Shaping a nanobody against Phosphoesterase HXTX

A histidine that directly follows two prolines in a loop marks this site on Phosphoesterase HXTX, from Natranaerobiales. Around it lie strands bearing more histidines and phenylalanines, and another loop that mixes threonines with nonpolar side chains. All structures here, and all effects on binding, come from computation and have not been measured.

Target sequence: MSMENKLFLVAIPRGRLLSVASSIQRKLNEIFDIYDEKLPPLHVTIDHLTINNQDEYDKAVQIIENICHSKPPFNLQVNGFSFFGPPHKSINLYVEKTTQLQDLSLEIHEALEQEGLSSRPIYNEWEYHISLINTTFALREWSETEFTKAKELVKEWNVNMSCKVEWLELWKPKFQPHLEIEEFFTLGKGEN

Starting nanobody: QVQLVESGGGLVQPGGSLRLSCAASRSILDFFATGWYRQAPGKERESVASHNPRGITNYADSVKGRFTISRDNAKNTVYLQMNSLKPEDTAVYYCTTFGEGGQVASWGQGTQVTVSS

Structure prediction before any mutation:
């Protein structure tokens, strides 16, 4: 059976960045109760894929694997917070658009798009981020008052740090709150 | 790329109704939040109505109780039922999708709605 699947290609925050981001996400949800179940895993989206069958899946994996092997590990740089919406509002950590992140992301996107496999919007203006509270998949939306308070609260927190990204992951969301990790793609390890 | 095509606009008298449709070129409604923006001449685009994949809807205060967003996933189509139309609802209406994090992913070309006597 051929089923349409949404897959996320992601970079994962690690180390102290993960610890700090997780703490902030937990504190925000304790105050505002936007998520009423397990908190979503923290990540930086690199691409979204729409896969209709096994042949498309295998092609996407091969494309991503080949590109990742040709790219070095890089630093994921976080500098403060960003905010998206309306209509679905989010509080995020701002991820800087470094040359290495942009080049990797664009090369993957272009290769997948040539095969009709990418669902990611076209990006000269994409803002990389780690969503802390994102209502696109939540059971409720922020009120305007809540969102304003959340924005004011996070300005009191100074987050300026990085982690090294050495691999990407391909995620398949299942019924909430679950996900499955389908693939790992190691950077800069080309078997040359 | 996803293409979005709006239809159903037109000229209507105050108090009238219109139903806008937005057809998507592929099956995306279970992945993305979708919605409607509008832009009156000389003004910035504003969000009118949206819904997320979990079925949560949002409306601008100016249209609550008068407009209803809905979808037909089998047809990859989003609808905006607009009742009790007012002259201030006059605008070009755009169908949109929202990527992860709420960033606008796609825009349609728009359909004109004109409410006048």
């Amino acid at each position: 059976m051929s089923m349409e699947n949404k897959l996320f290609l992601v970079a994962i925050p690690r180390g102290r960045l993960l610890s700090v981001a997780s703490s902030i996400q937990r504190k925000l949800n304790e105050i505002f109760d936007i998520y009423d179940e397990k908190l979503p895993p923290l990540h930086v989206t690199i691409d979204h894929l729409t896969i209709n069958n096994q042949d498309e899946y295998d092609k996407a994996v091969q494309i991503i694997e080949n590109i990742c092997h040709s790219k070095p590990p890089f630093n994921l740089q976080v500098n403060g917070f960003s905010f998206f919406g309306p209509p679905h509002k989010s509080i995020n950590l701002y991820v800087e658009k470094t040359t290495q992140l942009q080049d990797l992301s664009l090369e993957i996107h272009e290769a997948l798009e040539q095969e009709g496999l990418s669902s990611r919007p076209i990006y000269n203006e994409w803002e990389y981020h780690i969503s802390l509270i994102n209502t696109t998949f939540a059971l409720r939306e922020w009120s305007e008052t809540e969102f304003t308070k959340a924005k004011e609260l996070v300005k009191e927190w100074n987050v300026n740090m990085s982690c090294k990204v050495e691999w990407l992951e391909l995620w398949k969301p299942k019924f909430q709150p679950h996900l499955e990790i389908e693939e790992f793609f190691t950077l800069g390890k080309g078997e040359n | 790329q996803v293409q979005l095509v709006e239809s159903g606009g037109g000229l209507v008298q105050p108090g009238g109704s219109l139903r806008l449709s937005c057809a998507a070129s592929r099956s995306i409604l279970d992945f993305f939040a979708t919605g409607w923006y509008r832009q009156a001449p000389g003004k910035e685009r504003e969000s009118v109505a949206s819904h997320n994949p979990r079925g949560i809807t949002n409306y601008a205060d100016s249209v609550k109780g008068r407009f209803t967003i809905s979808r037909d996933n089998a047809k990859n189509t989003v609808y905006l039922q607009m009742n009790s139309l007012k002259p201030e609802d006059t605008a070009v209406y755009y169908c949109t999708t929202f990527g992860e994090g709420g960033q606008v992913a796609s825009w349609g070309q728009g359909t004109q709605v004109t409410v006048s006597s």

Numbering runs sequentially along each chain, without an antibody scheme, making that histidine the target's His88. Every swap is made in the nanobody, and each design is built on and compared with the template, the best design so far.

What happens on swapping phenylalanine 31 to methionine, arginine 54 to glutamine and glycine 101 to isoleucine? In CDR1, Phe31 rests against the target's Lys6. In CDR2, Arg54 lies on the target's Phe137 and Leu139 and hydrogen-bonds to the Phe137 backbone. In CDR3, the Gly101 backbone bonds to the target's Ser90. Predicted affinity falls. The design has no reliable placement on the target, and no single swap can be blamed.

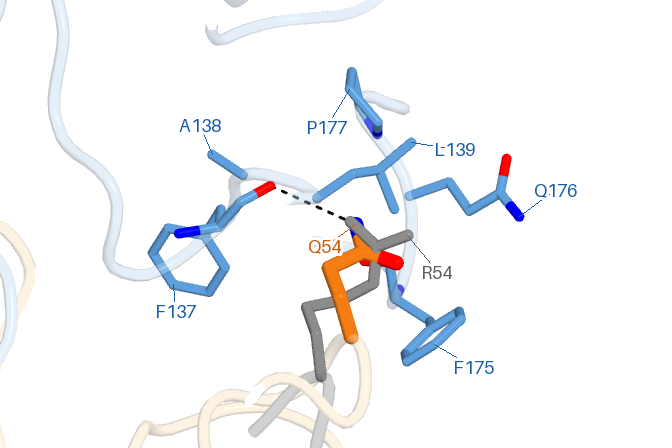
Arginine 54 to glutamine near the target's Phe137, Leu139 and Phe175, with the old side chain gray, the new one orange and target residues blue. Each close-up shows one of several predicted models, with close polar atoms joined by dashes; a bond that most other predictions lack is treated as absent in the text.

How does phenylalanine 31 to leucine fare alone, replacing the ring beside the target's Lys6? Predicted affinity is about the same, so the template stays. Leucine keeps that contact and also meets the target's Phe8 and His48, suggesting that an aliphatic side chain can stand in for the ring.

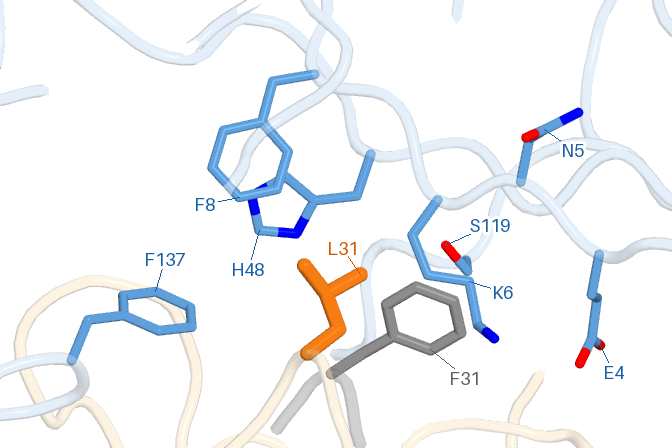
Phenylalanine 31 to leucine beside the target's Lys6, Phe8 and His48.

What follows from asparagine 52 to valine with glutamate 100 to glutamine? Asn52 in CDR2 touches the target's His88 and Thr136 and hydrogen-bonds to the backbone of Thr135, Thr136 and Ala138. Glu100 in CDR3 lies against the target's Phe8 and His43 and bonds to His43 and Thr45. The pair is expected to reduce affinity greatly. No dependable complex emerges. Valine's side chain cannot hydrogen-bond and glutamine lacks the charge, so either might be responsible.

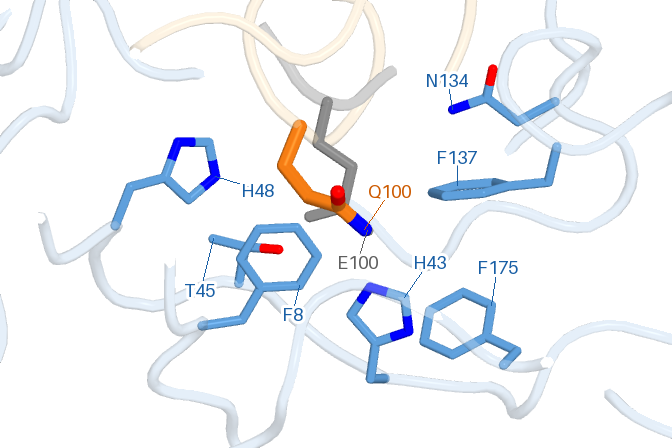
Glutamate 100 to glutamine among the target's Phe8, His43, Thr45 and His48.

What about phenylalanine 31 to valine, a still smaller neighbor for the target's Lys6? The design comes out level in the prediction and is not adopted. Valine reaches the target's Lys6 and Phe8, so modest nonpolar bulk seems sufficient here.

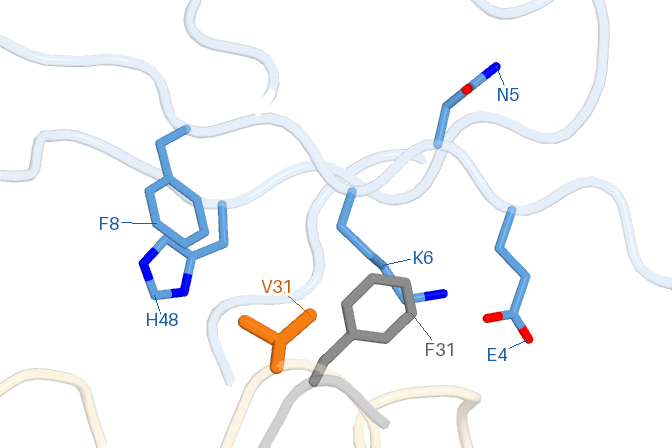
Phenylalanine 31 to valine near the target's Lys6 and Phe8.

How does arginine 54 to leucine compare, given that arginine covers the target's Phe137 and Leu139 and bonds to the backbone there? Predicted affinity hardly moves, and the template stands. Leucine loses the bond but spreads over the target's Phe137, Ala138, Leu139 and Phe175, while the nanobody's Asn58 gains a bond to the target's Pro87 backbone. These gains may offset the loss, and the positive charge appears dispensable.

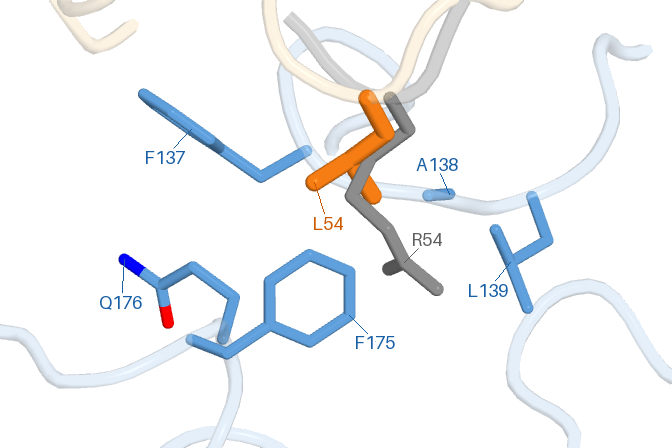
Arginine 54 to leucine against the target's Phe137, Ala138, Leu139 and Phe175.

What do alanine 33 to tyrosine and arginine 54 to phenylalanine do together? Ala33 in CDR1 sits against the target's His88, and Arg54 against its Phe137 and Leu139. This design comes out far behind in the prediction. Its position on the target is uncertain. Tyrosine may be too large for the space by His88, though the phenylalanine could also contribute.

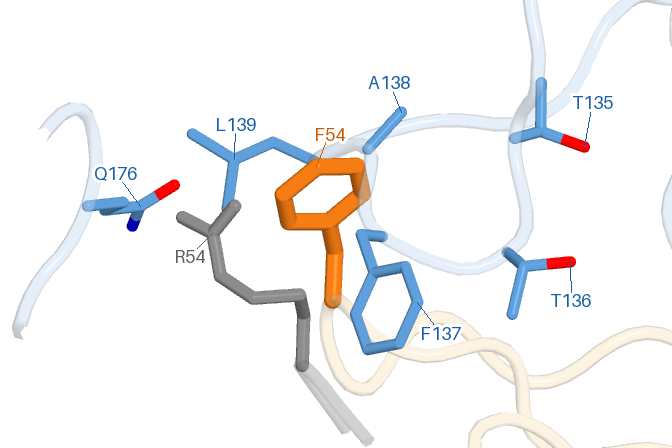
Arginine 54 to phenylalanine, laid onto the template's pose, near the target's Phe137 and Leu139.

What is the effect of arginine 54 to glycine, removing the side chain that lies along the target's Phe137 and Leu139? Predicted affinity falls steeply. No trustworthy binding arrangement is found. Since leucine is tolerated, the likely cost is lost nonpolar contact, perhaps with added loop flexibility.

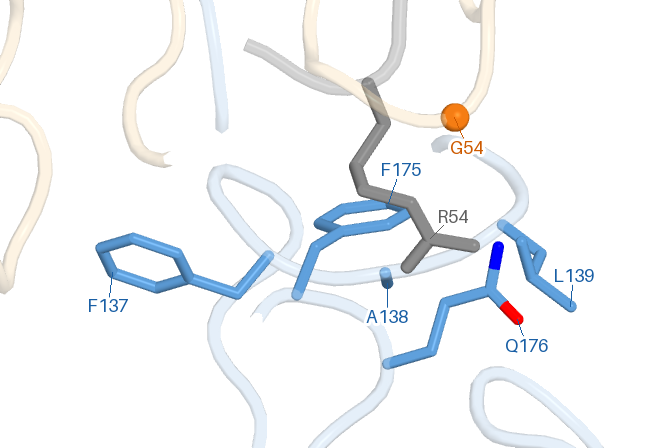
Arginine 54 to glycine beside the target's Phe137, Leu139 and Phe175.

Where do asparagine 52 to histidine and glycine 101 to leucine lead? Asn52 bonds to the target's backbone around Thr136, and the Gly101 backbone to the target's Ser90. Together the swaps are expected to reduce affinity sharply. The complex cannot be modelled with confidence. Both add bulk, so crowding at either position is plausible.

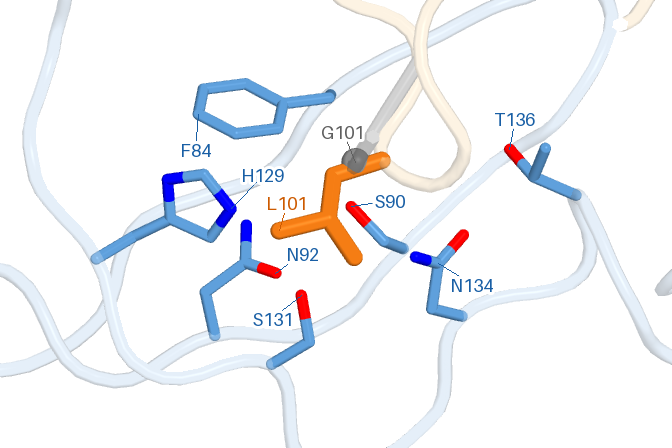
Glycine 101 to leucine, laid onto the template's pose, near the target's Ser90, His129 and Asn134.

How does the nanobody respond to asparagine 52 to serine with arginine 54 to aspartate? Both original residues hydrogen-bond to the backbone of the target loop from Thr135 to Ala138. There is a large fall in predicted affinity. The docking is unreliable, but short, charged aspartate seems a poor match for a nonpolar patch. Serine's share is unknown.

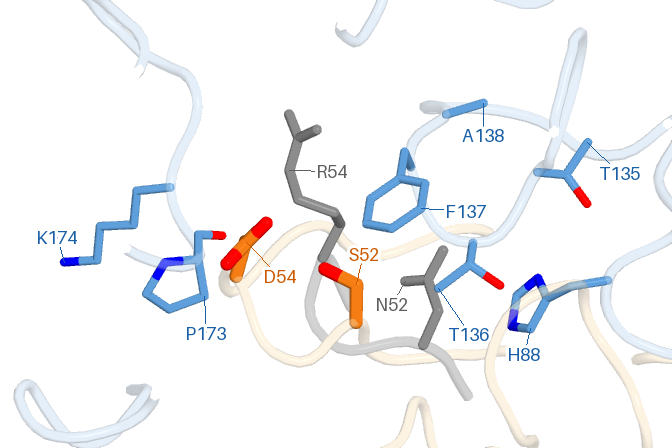
Asparagine 52 to serine and arginine 54 to aspartate near the target's His88, Thr136 and Phe137.

What comes of glutamine 103 to tyrosine? Gln103 in CDR3 nestles against the target's Phe84 and Trp126 and hydrogen-bonds to its Glu127 backbone. The design comes out behind in the prediction. Its contacts cannot be read reliably. Although the neighbors are aromatic, a rigid ring probably cannot reproduce the fit and backbone bond of the slimmer amide.

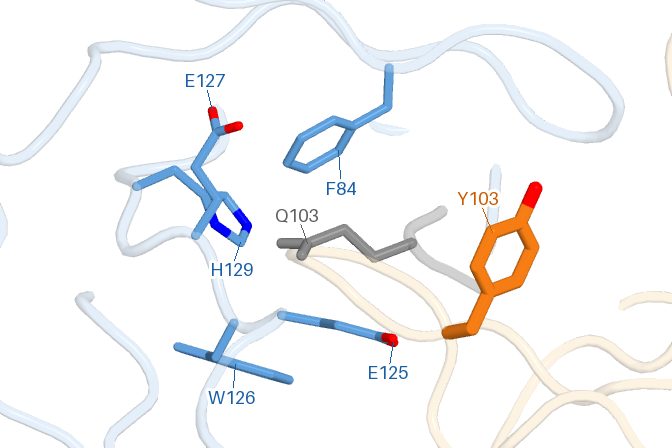
Glutamine 103 to tyrosine beside the target's Phe84, Trp126 and Glu127.

What does phenylalanine 98 to methionine do, where the CDR3 ring leans on the target's Pro87? Affinity is expected to stay much the same, and the template is retained. Methionine touches the same proline, which suggests that a flexible nonpolar chain covers it about as well.

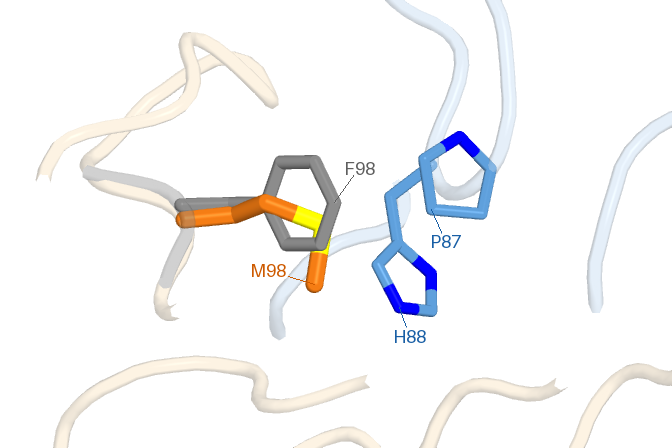
Phenylalanine 98 to methionine near the target's Pro87 and His88.

How do isoleucine 56 to leucine and phenylalanine 98 to tyrosine fare? Ile56 in CDR2 touches the target's Leu139, and Phe98 its Pro87. Predicted affinity rises, and this design becomes the template. Leu56 meets the target's His88, Leu139, Arg140 and Glu141, while Tyr98 stays on Pro87. The nanobody's Phe31 also reaches the target's Ser119, and its Asn58 bonds to the Pro87 backbone. Leucine's different branching may fit the loop better, but neither swap is tested alone.

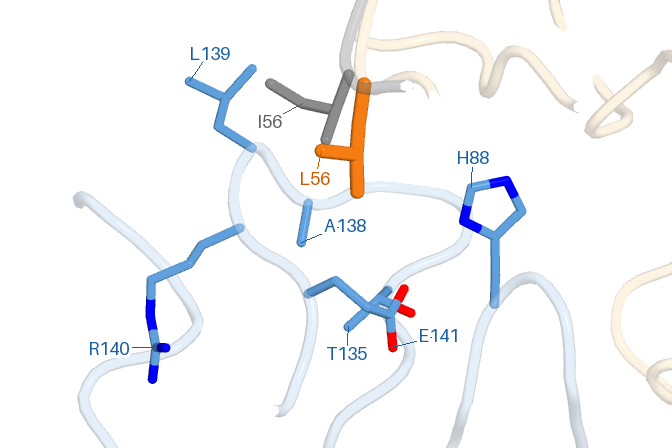
Isoleucine 56 to leucine among the target's His88, Leu139, Arg140 and Glu141.

What results from aspartate 30 to tyrosine, serine 50 to glycine and asparagine 52 to threonine? Asp30 in CDR1 forms a salt bridge with the target's Lys6. Ser50 in CDR2 touches the target's Pro87 and bonds to His88, and Asn52 bonds to the target's backbone around Thr136. The trio is expected to enhance affinity and is carried into the template.

The salt bridge and those bonds disappear. Tyr30 only grazes the target's Ser2, Gly50 skims Pro87 and His88, and Thr52 rests on Thr136. The nanobody's Phe31 also loses the target's His48 and Ser119. In return, the nanobody's Thr34 backbone bonds to His88, its framework Tyr37 settles on Pro87, and its Tyr98 reaches His88. Trimming positions 50 and 52 may let this target loop sit closer, although the credit cannot be divided.

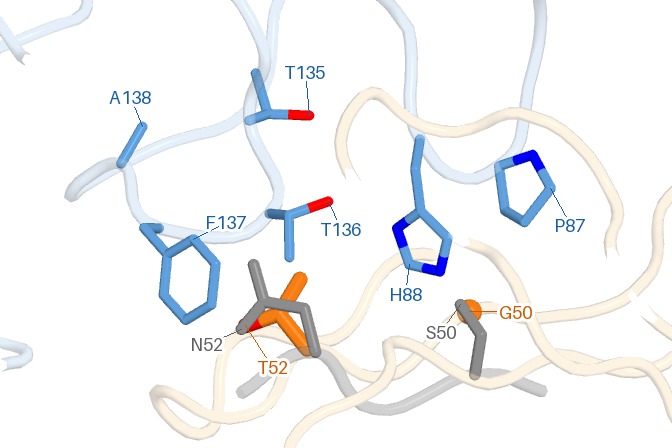
Asparagine 52 to threonine and serine 50 to glycine near the target's Pro87, His88 and Thr136.

What happens with isoleucine 28 to tyrosine and tyrosine 98 to arginine? Ile28 in CDR1 just brushes the target's Lys6, while Tyr98 covers its Pro87 and His88. Predicted affinity falls a long way. No credible complex is modelled. Phenylalanine, methionine and tyrosine all cover the proline, and charged arginine may do so poorly, but the swap at 28 could matter too.

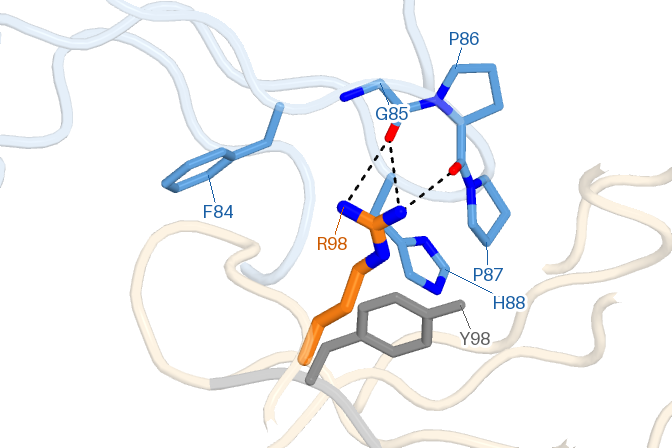
Tyrosine 98 to arginine beside the target's Pro87 and His88.

How does glycine 102 to valine turn out? This CDR3 glycine makes light contact with the target's Phe84, His88 and Thr136. In the prediction, the design comes out far behind. Valine lies against Phe84 alone. That contact does not explain so large a loss, but the loop may need glycine's compactness or backbone freedom.

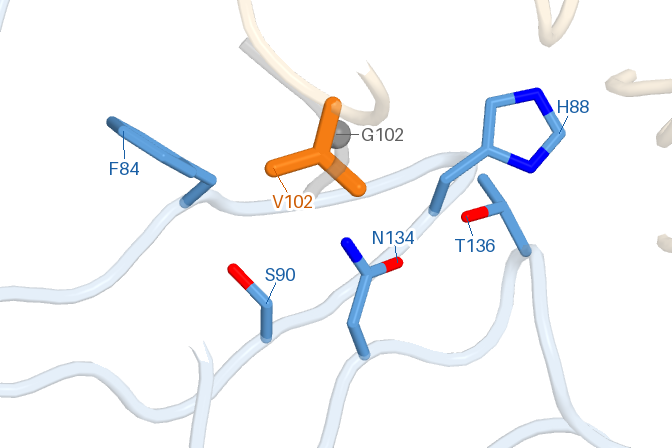
Glycine 102 to valine among the target's Phe84, His88 and Thr136.

And glycine 101 to serine, at the position whose backbone bonds to the target's Ser90? The design comes out ahead in the prediction and takes over as the template. Serine touches the target's His129 and hydrogen-bonds to it, in place of the Ser90 bond. The nanobody's Glu100 backbone gains a bond to the target's Asn134, and its Arg26 one to the target's Gly116 backbone. A small hydroxyl appears to suit this polar spot, consistent with the poorer predictions for designs carrying isoleucine or leucine here.

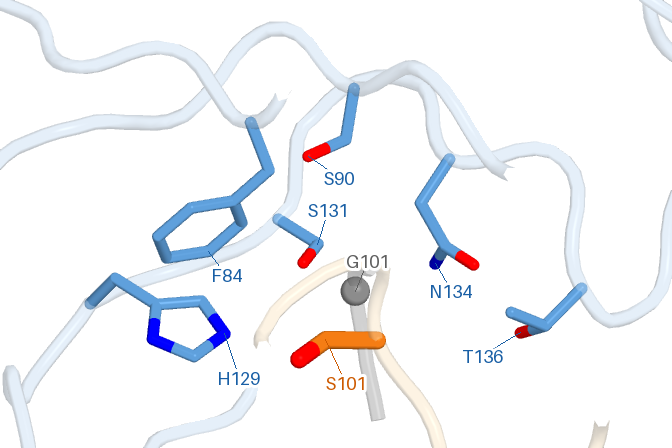
Glycine 101 to serine near the target's Ser90, His129 and Asn134.

What do tyrosine 30 to arginine and alanine 105 to proline bring? In the template, Tyr30 lightly touches the target's Lys6, and Ala105 in CDR3 sits against the target's Pro121. They are expected to reduce affinity substantially. The placement is too uncertain to interpret. Arginine might repel Lys6, or proline might distort CDR3.

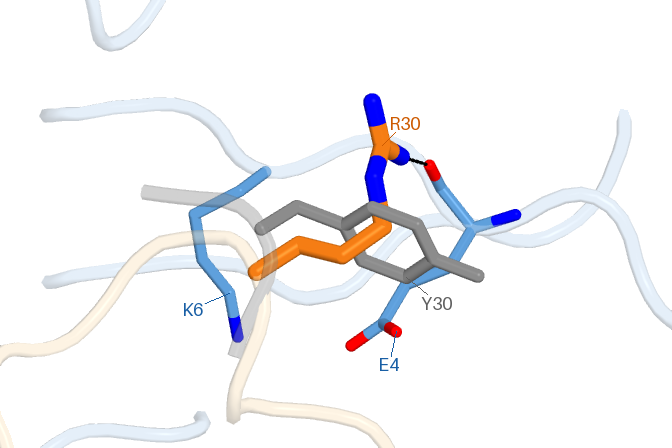
Tyrosine 30 to arginine near the target's Glu4 and Lys6.

The best design overall is the template carrying Tyr30, Gly50, Thr52, Leu56, Tyr98 and Ser101. It comes out far ahead of the starting nanobody in the prediction, and its interface is modelled with confidence.

Final nanobody: QVQLVESGGGLVQPGGSLRLSCAASRSILYFFATGWYRQAPGKERESVAGHTPRGLTNYADSVKGRFTISRDNAKNTVYLQMNSLKPEDTAVYYCTTYGESGQVASWGQGTQVTVSS

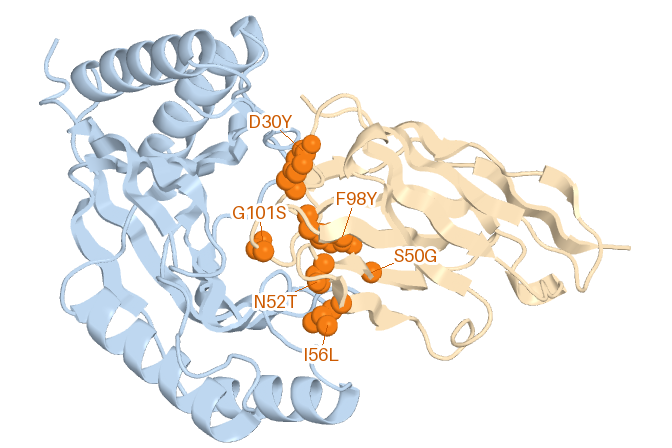
The whole final complex, with the target pale blue, the nanobody pale orange and the side chains that differ from the start as orange spheres.

For this target, the predictions favor a close fit around its Pro87 and His88. The nanobody supplies this through Tyr37, a sizeable uncharged side chain at 98, small residues at 33 and 50, and hydrogen bonds from Thr34 and Asn58. Along the target's Thr136 to Arg140, they favor threonine at 52 and leucine at 56, each as part of a group of swaps, and a side chain at 54 with enough hydrocarbon to cover Phe137, such as arginine or leucine. Position 31 accepts several nonpolar sizes.

In CDR3, the predictions favor serine at 101 facing the target's His129, glycine at 102, and glutamine at 103 bonding to the target's Glu127 backbone. Glu100, never swapped alone, hydrogen-bonds to the target's His43, Thr45 and His48 and seems worth keeping. The clearest things to avoid are glycine at 54, valine at 102 and tyrosine at 103. Bulk at 33 or 101, aspartate at 54, arginine at 30 or 98 and proline at 105 are also suspect, though each appears only alongside other swaps.